Student: The target is a YhcH/YjgK/YiaL family protein from Eubacteriales: MIIDKLEHASRYYSISPDLEYALRYLEEHREELAQQPLGVSKLTDRLQIKYLSYNTVEGSRKWESHLEFTDLQYMIRGAERIGFNQAQCMVNPSKQEGKDQILYDGDGDRIRVPEGYFIILFPGEVHMSKLADKETAPVQKASLKIRL

The starting nanobody, with both chains numbered sequentially, is: QVQLVETGGGLVQAGGSLRLSCAASGRALSLYHVAWFRQAPGTEREFVALIQPFGTTNYADSVKGRFVISRDNDKNMAYLQMNSLKSEDTAIYYCGAFQVYDDDNVDIFTQEYYWGQGTQVTVSS

This is the structural model for those sequences.
């Protein structure tokens, strides 16, 4: 799991060519991201981008992991907390039929992801998204799913 | 949960302007997507404009360049500035608001809106 400012994206280019492409896409389109239509579009055969506008929640959501994607999330406007833990620290893994999702019970740390920051969640990392920092607040976010 | 009241409608000559207001109470409008819809007699309710919590806007083709949606979260208000009005703009205008907690639901027509009572706009030739 990586959290950093978009200005520091070049630190992570060497991880993979697909991640470099995704990070460069965010950097090159930074001034336009807020105006993009909501929903999913395909950037390459291996890369989708989703534009979201939603309210954070003050309680708990589902703990989940994915095995076939790296998830790159960029905070366009607003901030949220993202829960994180290692799969081995979670209990009751439940593979969801027909999709790349495992649900879990358990706990983890809730890490603040500020506006203008990205978070990278690698395959198998357990996370809980869309959590309020202090109270319910709006968020505008880009989510890039990088297929293995 | 949120209560919405529209004001600012009335009679105006073609080419004129009106500014509609949508006052919210009961909840902070800052957590809501706000939309204007309109309905003329004998027609279905038609989308006019949408503004997201952070100010990203979307317009129906029929009003692009003439209408401007805006919001003032400090006053718990949203607005529709209508310029270069045409007789075809005659309708009851409704302010609607909805919240999103589910990122899979982006279709503005399937949302559970909270609606105001509407305000009449009449454009005379």
């Amino acid at each position: 799991m990586i959290i950093d400012k978009l200005e520091h994206a070049s630190r992570y280019y060497s991880i993979s060519p697909d991640l470099e492409y995704a990070l460069r896409y965010l950097e090159e389109h930074r001034e336009e991201l807020a105006q993009q239509p909501l929903g999913v579009s395909k950037l390459t055969d291996r890369l989708q981008i989703k534009y979201l506008s939603y309210n954070t929640v003050e309680g708990s959501r589902k703990w989940e992991s994915h095995l076939e994607f790296t998830d790159l999330q960029y905070m366009i406007r607003g901030a949220e907390r993202i829960g994180f833990n290692q799969a081995q620290c979670m209990v009751n893994p439940s593979k969801q039929e027909g999709k790349d999702q495992i649900l879990y019970d358990g706990d983890g740390d809730r890490i603040r992801v500020p506006e203008g920051y990205f978070i990278i969640l690698f395959p198998g990392e357990v996370h809980m998204s869309k959590l309020a920092d202090k109270e319910t607040a709006p968020v505008q976010k880009a989510s890039l799913k990088i297929r293995l | 949960q949120v209560q919405l009241v529209e004001t600012g409608g009335g009679l105006v000559q073609a080419g004129g302007s009106l500014r509609l207001s949508c006052a919210a109470s009961g909840r902070a409008l800052s957590l809501y997507h706000v939309a204007w819809f309109r309905q003329a007699p004998g027609t279905e309710r038609e989308f006019v404009a949408l503004i997201q919590p952070f100010g990203t806007t979307n317009y129906a083709d029929s009003v692009k360049g003439r209408f401007v949606i805006s919001r003032d979260n400090d006053k718990n208000m949203a607005y529709l500035q209508m310029n270069s009005l045409k007789s075809e703009d005659t309708a009851i205008y409704y302010c609607g608001a909805f919240q999103v907690y589910d990122d899979d639901n982006v279709d503005i027509f399937t949302q559970e809106y909270y609606w105001g009572q509407g305000t009449q706009v009449t454009v005379s030739s």

The structures and binding effects are computed, not measured, and may be mistaken.

Rate V to D at position 106 with F to D at position 109: helps, hurts, or neutral? Binder V106 rests against target L38, while F109 has no stable contact.

Tutor: Hurts, by prediction. D106 only grazes target K50, D109 stays unengaged, and binder residues 31 and 100 lose some packing. A charge probably suits the greasy L38 poorly, though either substitution could be responsible.

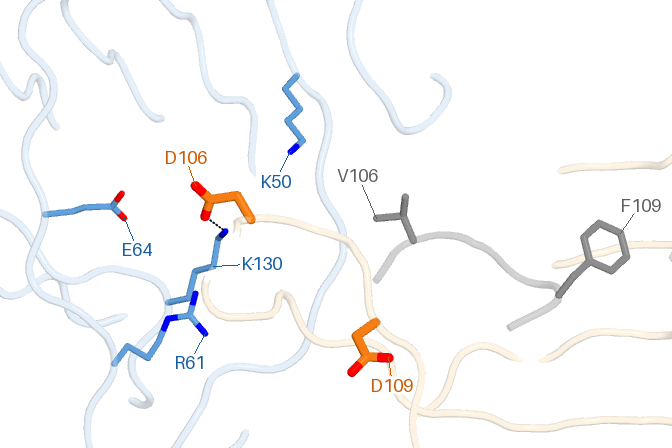
Aspartates at 106 and 109 with target K50, R61, E64 and K130; old side chains are gray, new ones orange and target residues blue. The close-ups each come from a single predicted structure, whose polar contacts are dashed; the text follows the consensus of the predictions, so the two can differ.

Student: Do S to R at position 30 and L to R at position 31 give the target a stronger partner? S30 brushes target P138. L31 packs against target N55, T136 and A137, and its backbone hydrogen-bonds to N55.

Tutor: No, a far weaker one is predicted. R30 still just brushes P138. R31 keeps the backbone bond and adds one to T136's backbone, but packs only on T136. Losing leucine's fit may outweigh the extra bond.

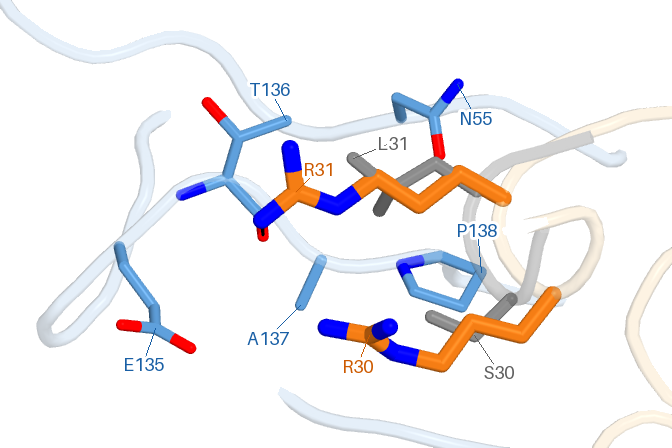
Arginines at 30 and 31 with target N55 and E135 through P138.

Student: Does T to R at position 56 with V to I at position 106 strengthen binding? T56 hydrogen-bonds to target Q140 and the A34 backbone; V106 leans on target L38.

Tutor: No, modelled binding gets much weaker. R56 shifts to target Q35, I106 hardly reaches L38, and binder H33 loses target S53. The long arginine may disturb the binder's seating, but it isn't tested alone.

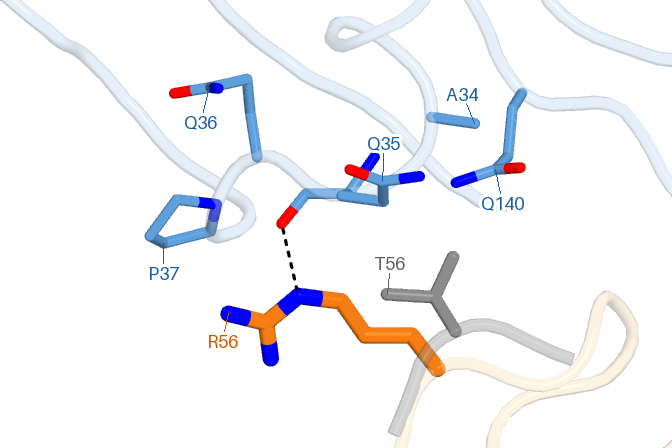
T to R at position 56 with target A34 through P37 and Q140.

Student: Does V to L at position 106 with E to K at position 112 reduce affinity? V106 has its target L38 contact, and E112 nothing steady.

Tutor: No, predicted affinity increases, and this becomes the reference, the design that later steps build on and are compared with. L106 touches both target L38 and L52, plausibly because its longer reach spans that hydrophobic patch. K112 makes no lasting contact, though its charge could contribute.

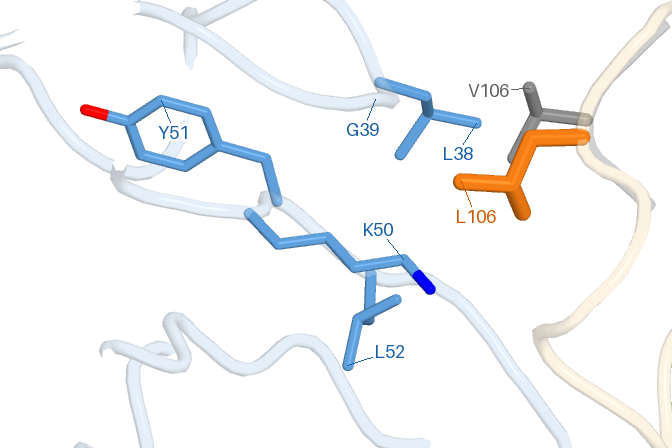
V to L at position 106 with target L38, G39, K50, Y51 and L52.

Student: What is the expected effect of L to V at position 31, where leucine sits against target N55, T136 and A137?

Tutor: It is expected to diminish binding greatly. V31 keeps only the backbone bond to N55, and binder T56, Y101 and D103 each lose a contact. Valine seems too short to fill the site.

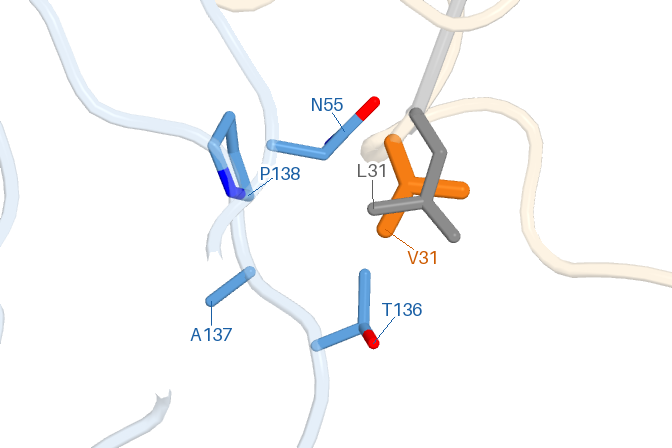
L to V at position 31 with target N55, T136, A137 and P138.

Student: Rate L to T at position 31 with D to S at position 103. L31 has those same contacts. D103 packs on target L52 and K130, salt-bridges K130, and bonds to K50 through its backbone.

Tutor: Neutral in the prediction, so the reference stays. T31 holds target N55 but loses T136 and A137. S103 hydrogen-bonds to K130 and packs on L52 and Y54, while binder D104 picks up a salt bridge to K50. Gains may offset losses here.

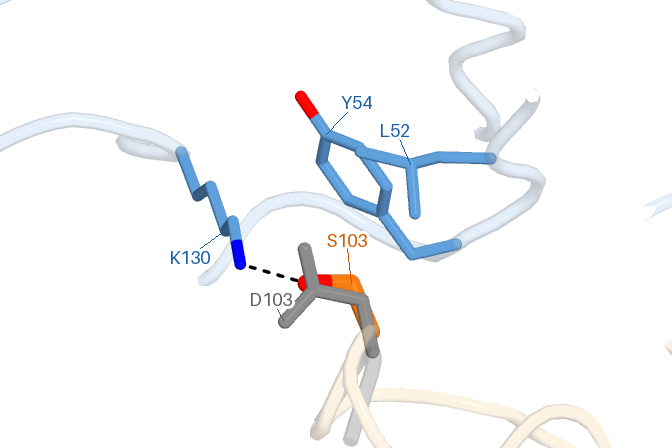
D to S at position 103 with target L52, Y54 and K130.

Student: Does L to I at position 31, again by target N55, T136 and A137, make a stronger partner than the reference?

Tutor: No, a weaker one, as computed. I31 retains the backbone bond but none of the packing. Isoleucine is as large and greasy as leucine, so shape probably matters.

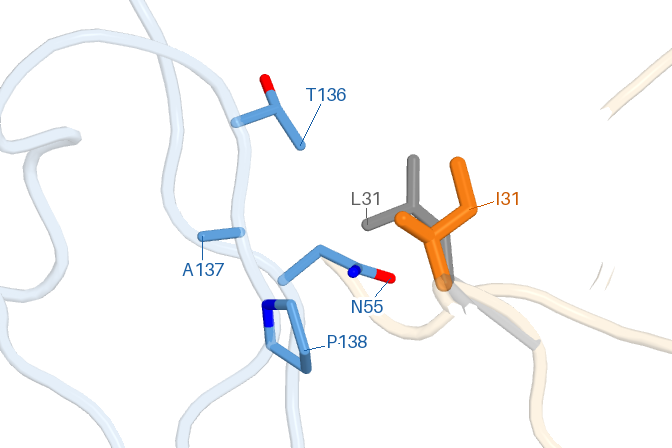
L to I at position 31 with target N55, T136, A137 and P138.

Student: Does F to Q at position 54 strengthen the hold? F54 lies against target R77, P138 and V139.

Tutor: No, binding is predicted to weaken. Q54 forms hydrogen bonds with R77 and the P138 backbone but loses V139. A broad ring likely covers this surface better than a polar amide.

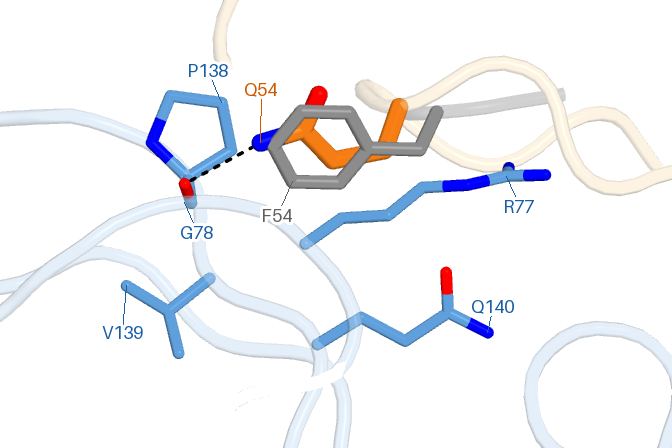
F to Q at position 54 with target R77, G78, P138, V139 and Q140.

Student: Does H to Q at position 33 reduce affinity? H33 both hydrogen-bonds to and packs against target S53.

Tutor: Yes, predicted affinity falls sharply. Q33 preserves the bond but not the packing, suggesting that the flat ring itself matters.

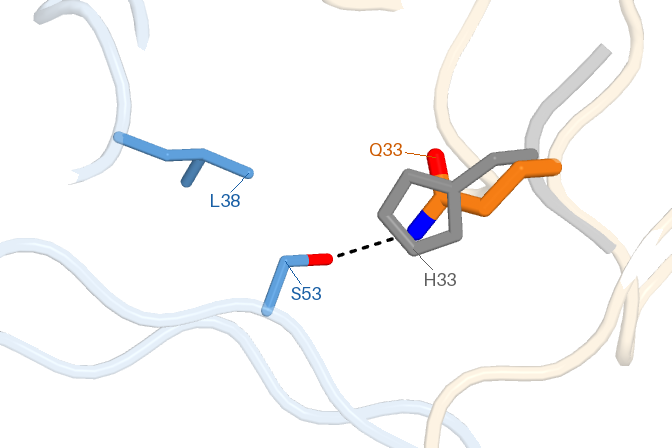
H to Q at position 33 with target L38 and S53.

Student: What should I expect from N to T at position 58? N58 has no consistent target contact.

Tutor: It is expected to enhance binding, and joins the reference. T58 only skims target P37, so the contacts don't explain the gain.

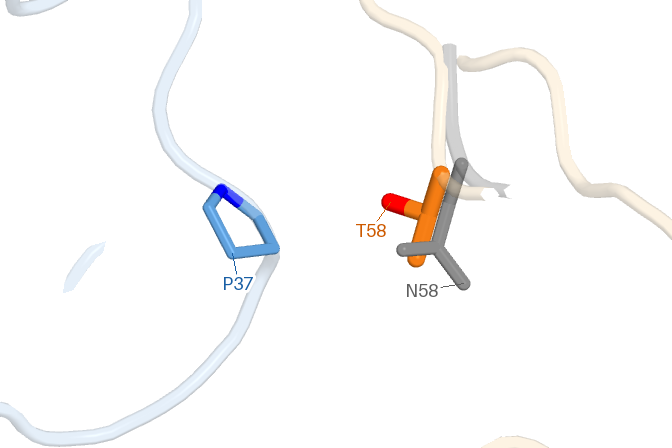
N to T at position 58 with target P37.

Student: Rate L to E at position 31 with F to T at position 54. L31 packs on target N55, T136 and A137, and F54 on target R77, P138 and V139.

Tutor: Predicted to hurt badly. No reliable bound arrangement emerges, so new contacts can't be described. Removing two hydrophobic anchors together is a plausible cause.

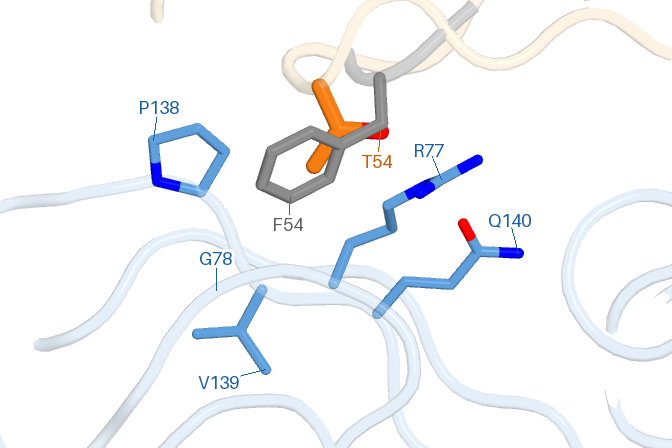
F to T at position 54 with target R77, G78, P138, V139 and Q140.

Student: Do T to R at position 56 and Q to N at position 99 yield a stronger partner? T56 bonds to target A34 and Q140 and now packs on Q35; Q99 grazes target N55.

Tutor: No, the modelled partner is much weaker. N99 still grazes N55. R56 spreads over target Q35, Q36 and P37, while binder H33 and Q52 let go of target S53. Both designs with R56 lose S53 contacts, which casts suspicion on arginine.

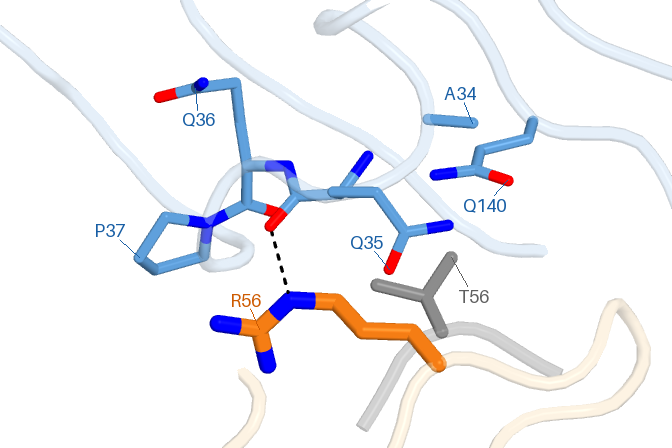
T to R at position 56 with target A34 through P37 and Q140.

Student: Does L to S at position 31 with Y to H at position 101 strengthen binding? L31 fills its usual site. Y101 packs on target N55 and V57, and its backbone bonds to target R61.

Tutor: No, computed binding gets far weaker. S31 keeps just its backbone bond. H101 holds N55 and R61 but loses V57. Both smaller residues give up packing, so both may contribute.

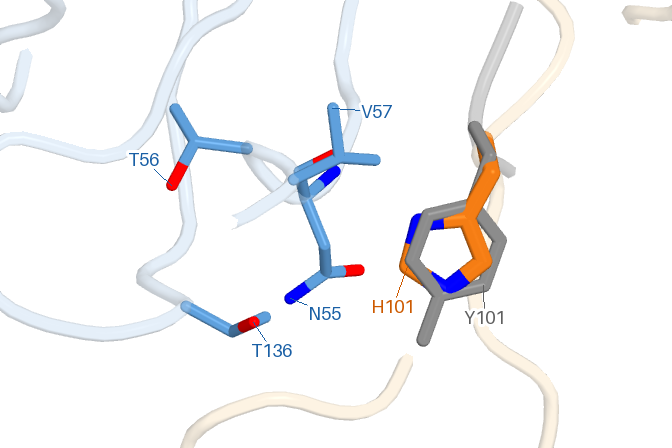
Y to H at position 101 with target N55, T56, V57 and T136.

Student: Does T to V at position 56 with V to L at position 100 reduce affinity? T56 touches target A34, Q35 and Q140. V100 packs on target Y54 and pairs backbones with N55.

Tutor: No, predicted affinity rises, and both enter the reference. V56 keeps only the Q35 packing, so threonine's hydrogen bonds appear dispensable. L100 retains valine's contacts. Binder H33 gains target L38 and bonds to S53's backbone instead, while binder Q52 moves to target Q36's backbone. The binder may seat better, but neither substitution can be credited alone.

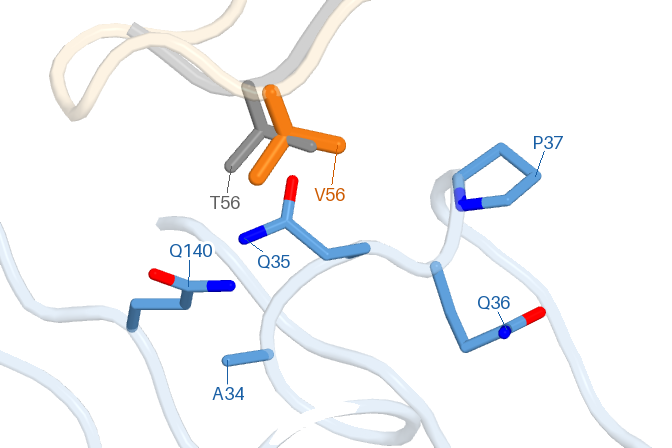
T to V at position 56 with target A34 through P37 and Q140.

Student: What is the expected effect of L to S at position 31 with Y to N at position 101? L31 still packs on target N55, T136 and A137, and Y101 contacts target N55, V57 and R61.

Tutor: They are expected to diminish binding severely. S31 again loses its packing, N101 has no steady contact, and binder L100 slips off target Y54 and N55. The two larger side chains probably brace this stretch together.

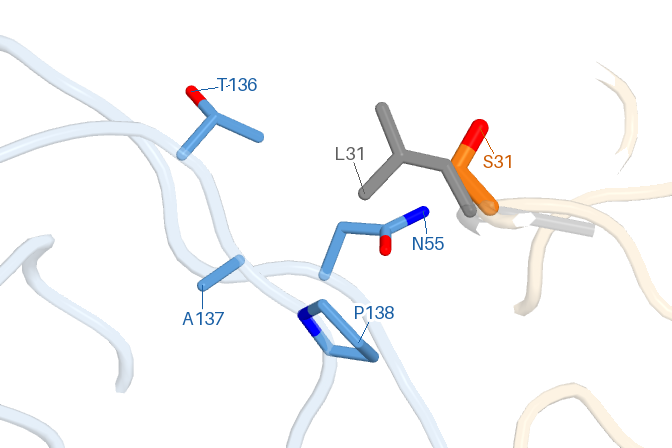
L to S at position 31 with target N55, T136, A137 and P138.

Student: Which design comes out best, and what does this target want?

Tutor: The best carries V56, T58, L100, L106 and K112, and is predicted to bind far better than the start: QVQLVETGGGLVQAGGSLRLSCAASGRALSLYHVAWFRQAPGTEREFVALIQPFGVTTYADSVKGRFVISRDNDKNMAYLQMNSLKSEDTAIYYCGAFQLYDDDNLDIFTQKYYWGQGTQVTVSS

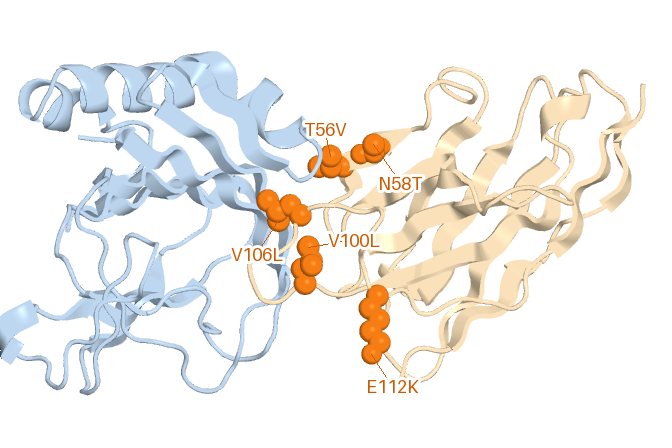
The final complex, target pale blue and binder pale orange, with side chains that differ from the start as orange spheres.

Tutor: The predictions favor close packing around the target strand that runs from K50 to N55. On the binder, they favor leucine at 31 against target N55, T136 and A137, histidine at 33 on S53, phenylalanine at 54 over R77 and P138, and tyrosine at 101 on N55 and V57. Position 100 adds a nonpolar side chain on target Y54 and a backbone bond to N55.

With support only from paired substitutions, they also favor a compact residue at 56 and leucine at 106, over target L38 and L52. D103 salt-bridges target K50, though serine there is tolerated alongside T31. They disfavor arginine at 56, valine or isoleucine at 31, and trading the rings at 33, 54 or 101 for smaller or more flexible polar side chains, even when those offer hydrogen bonds.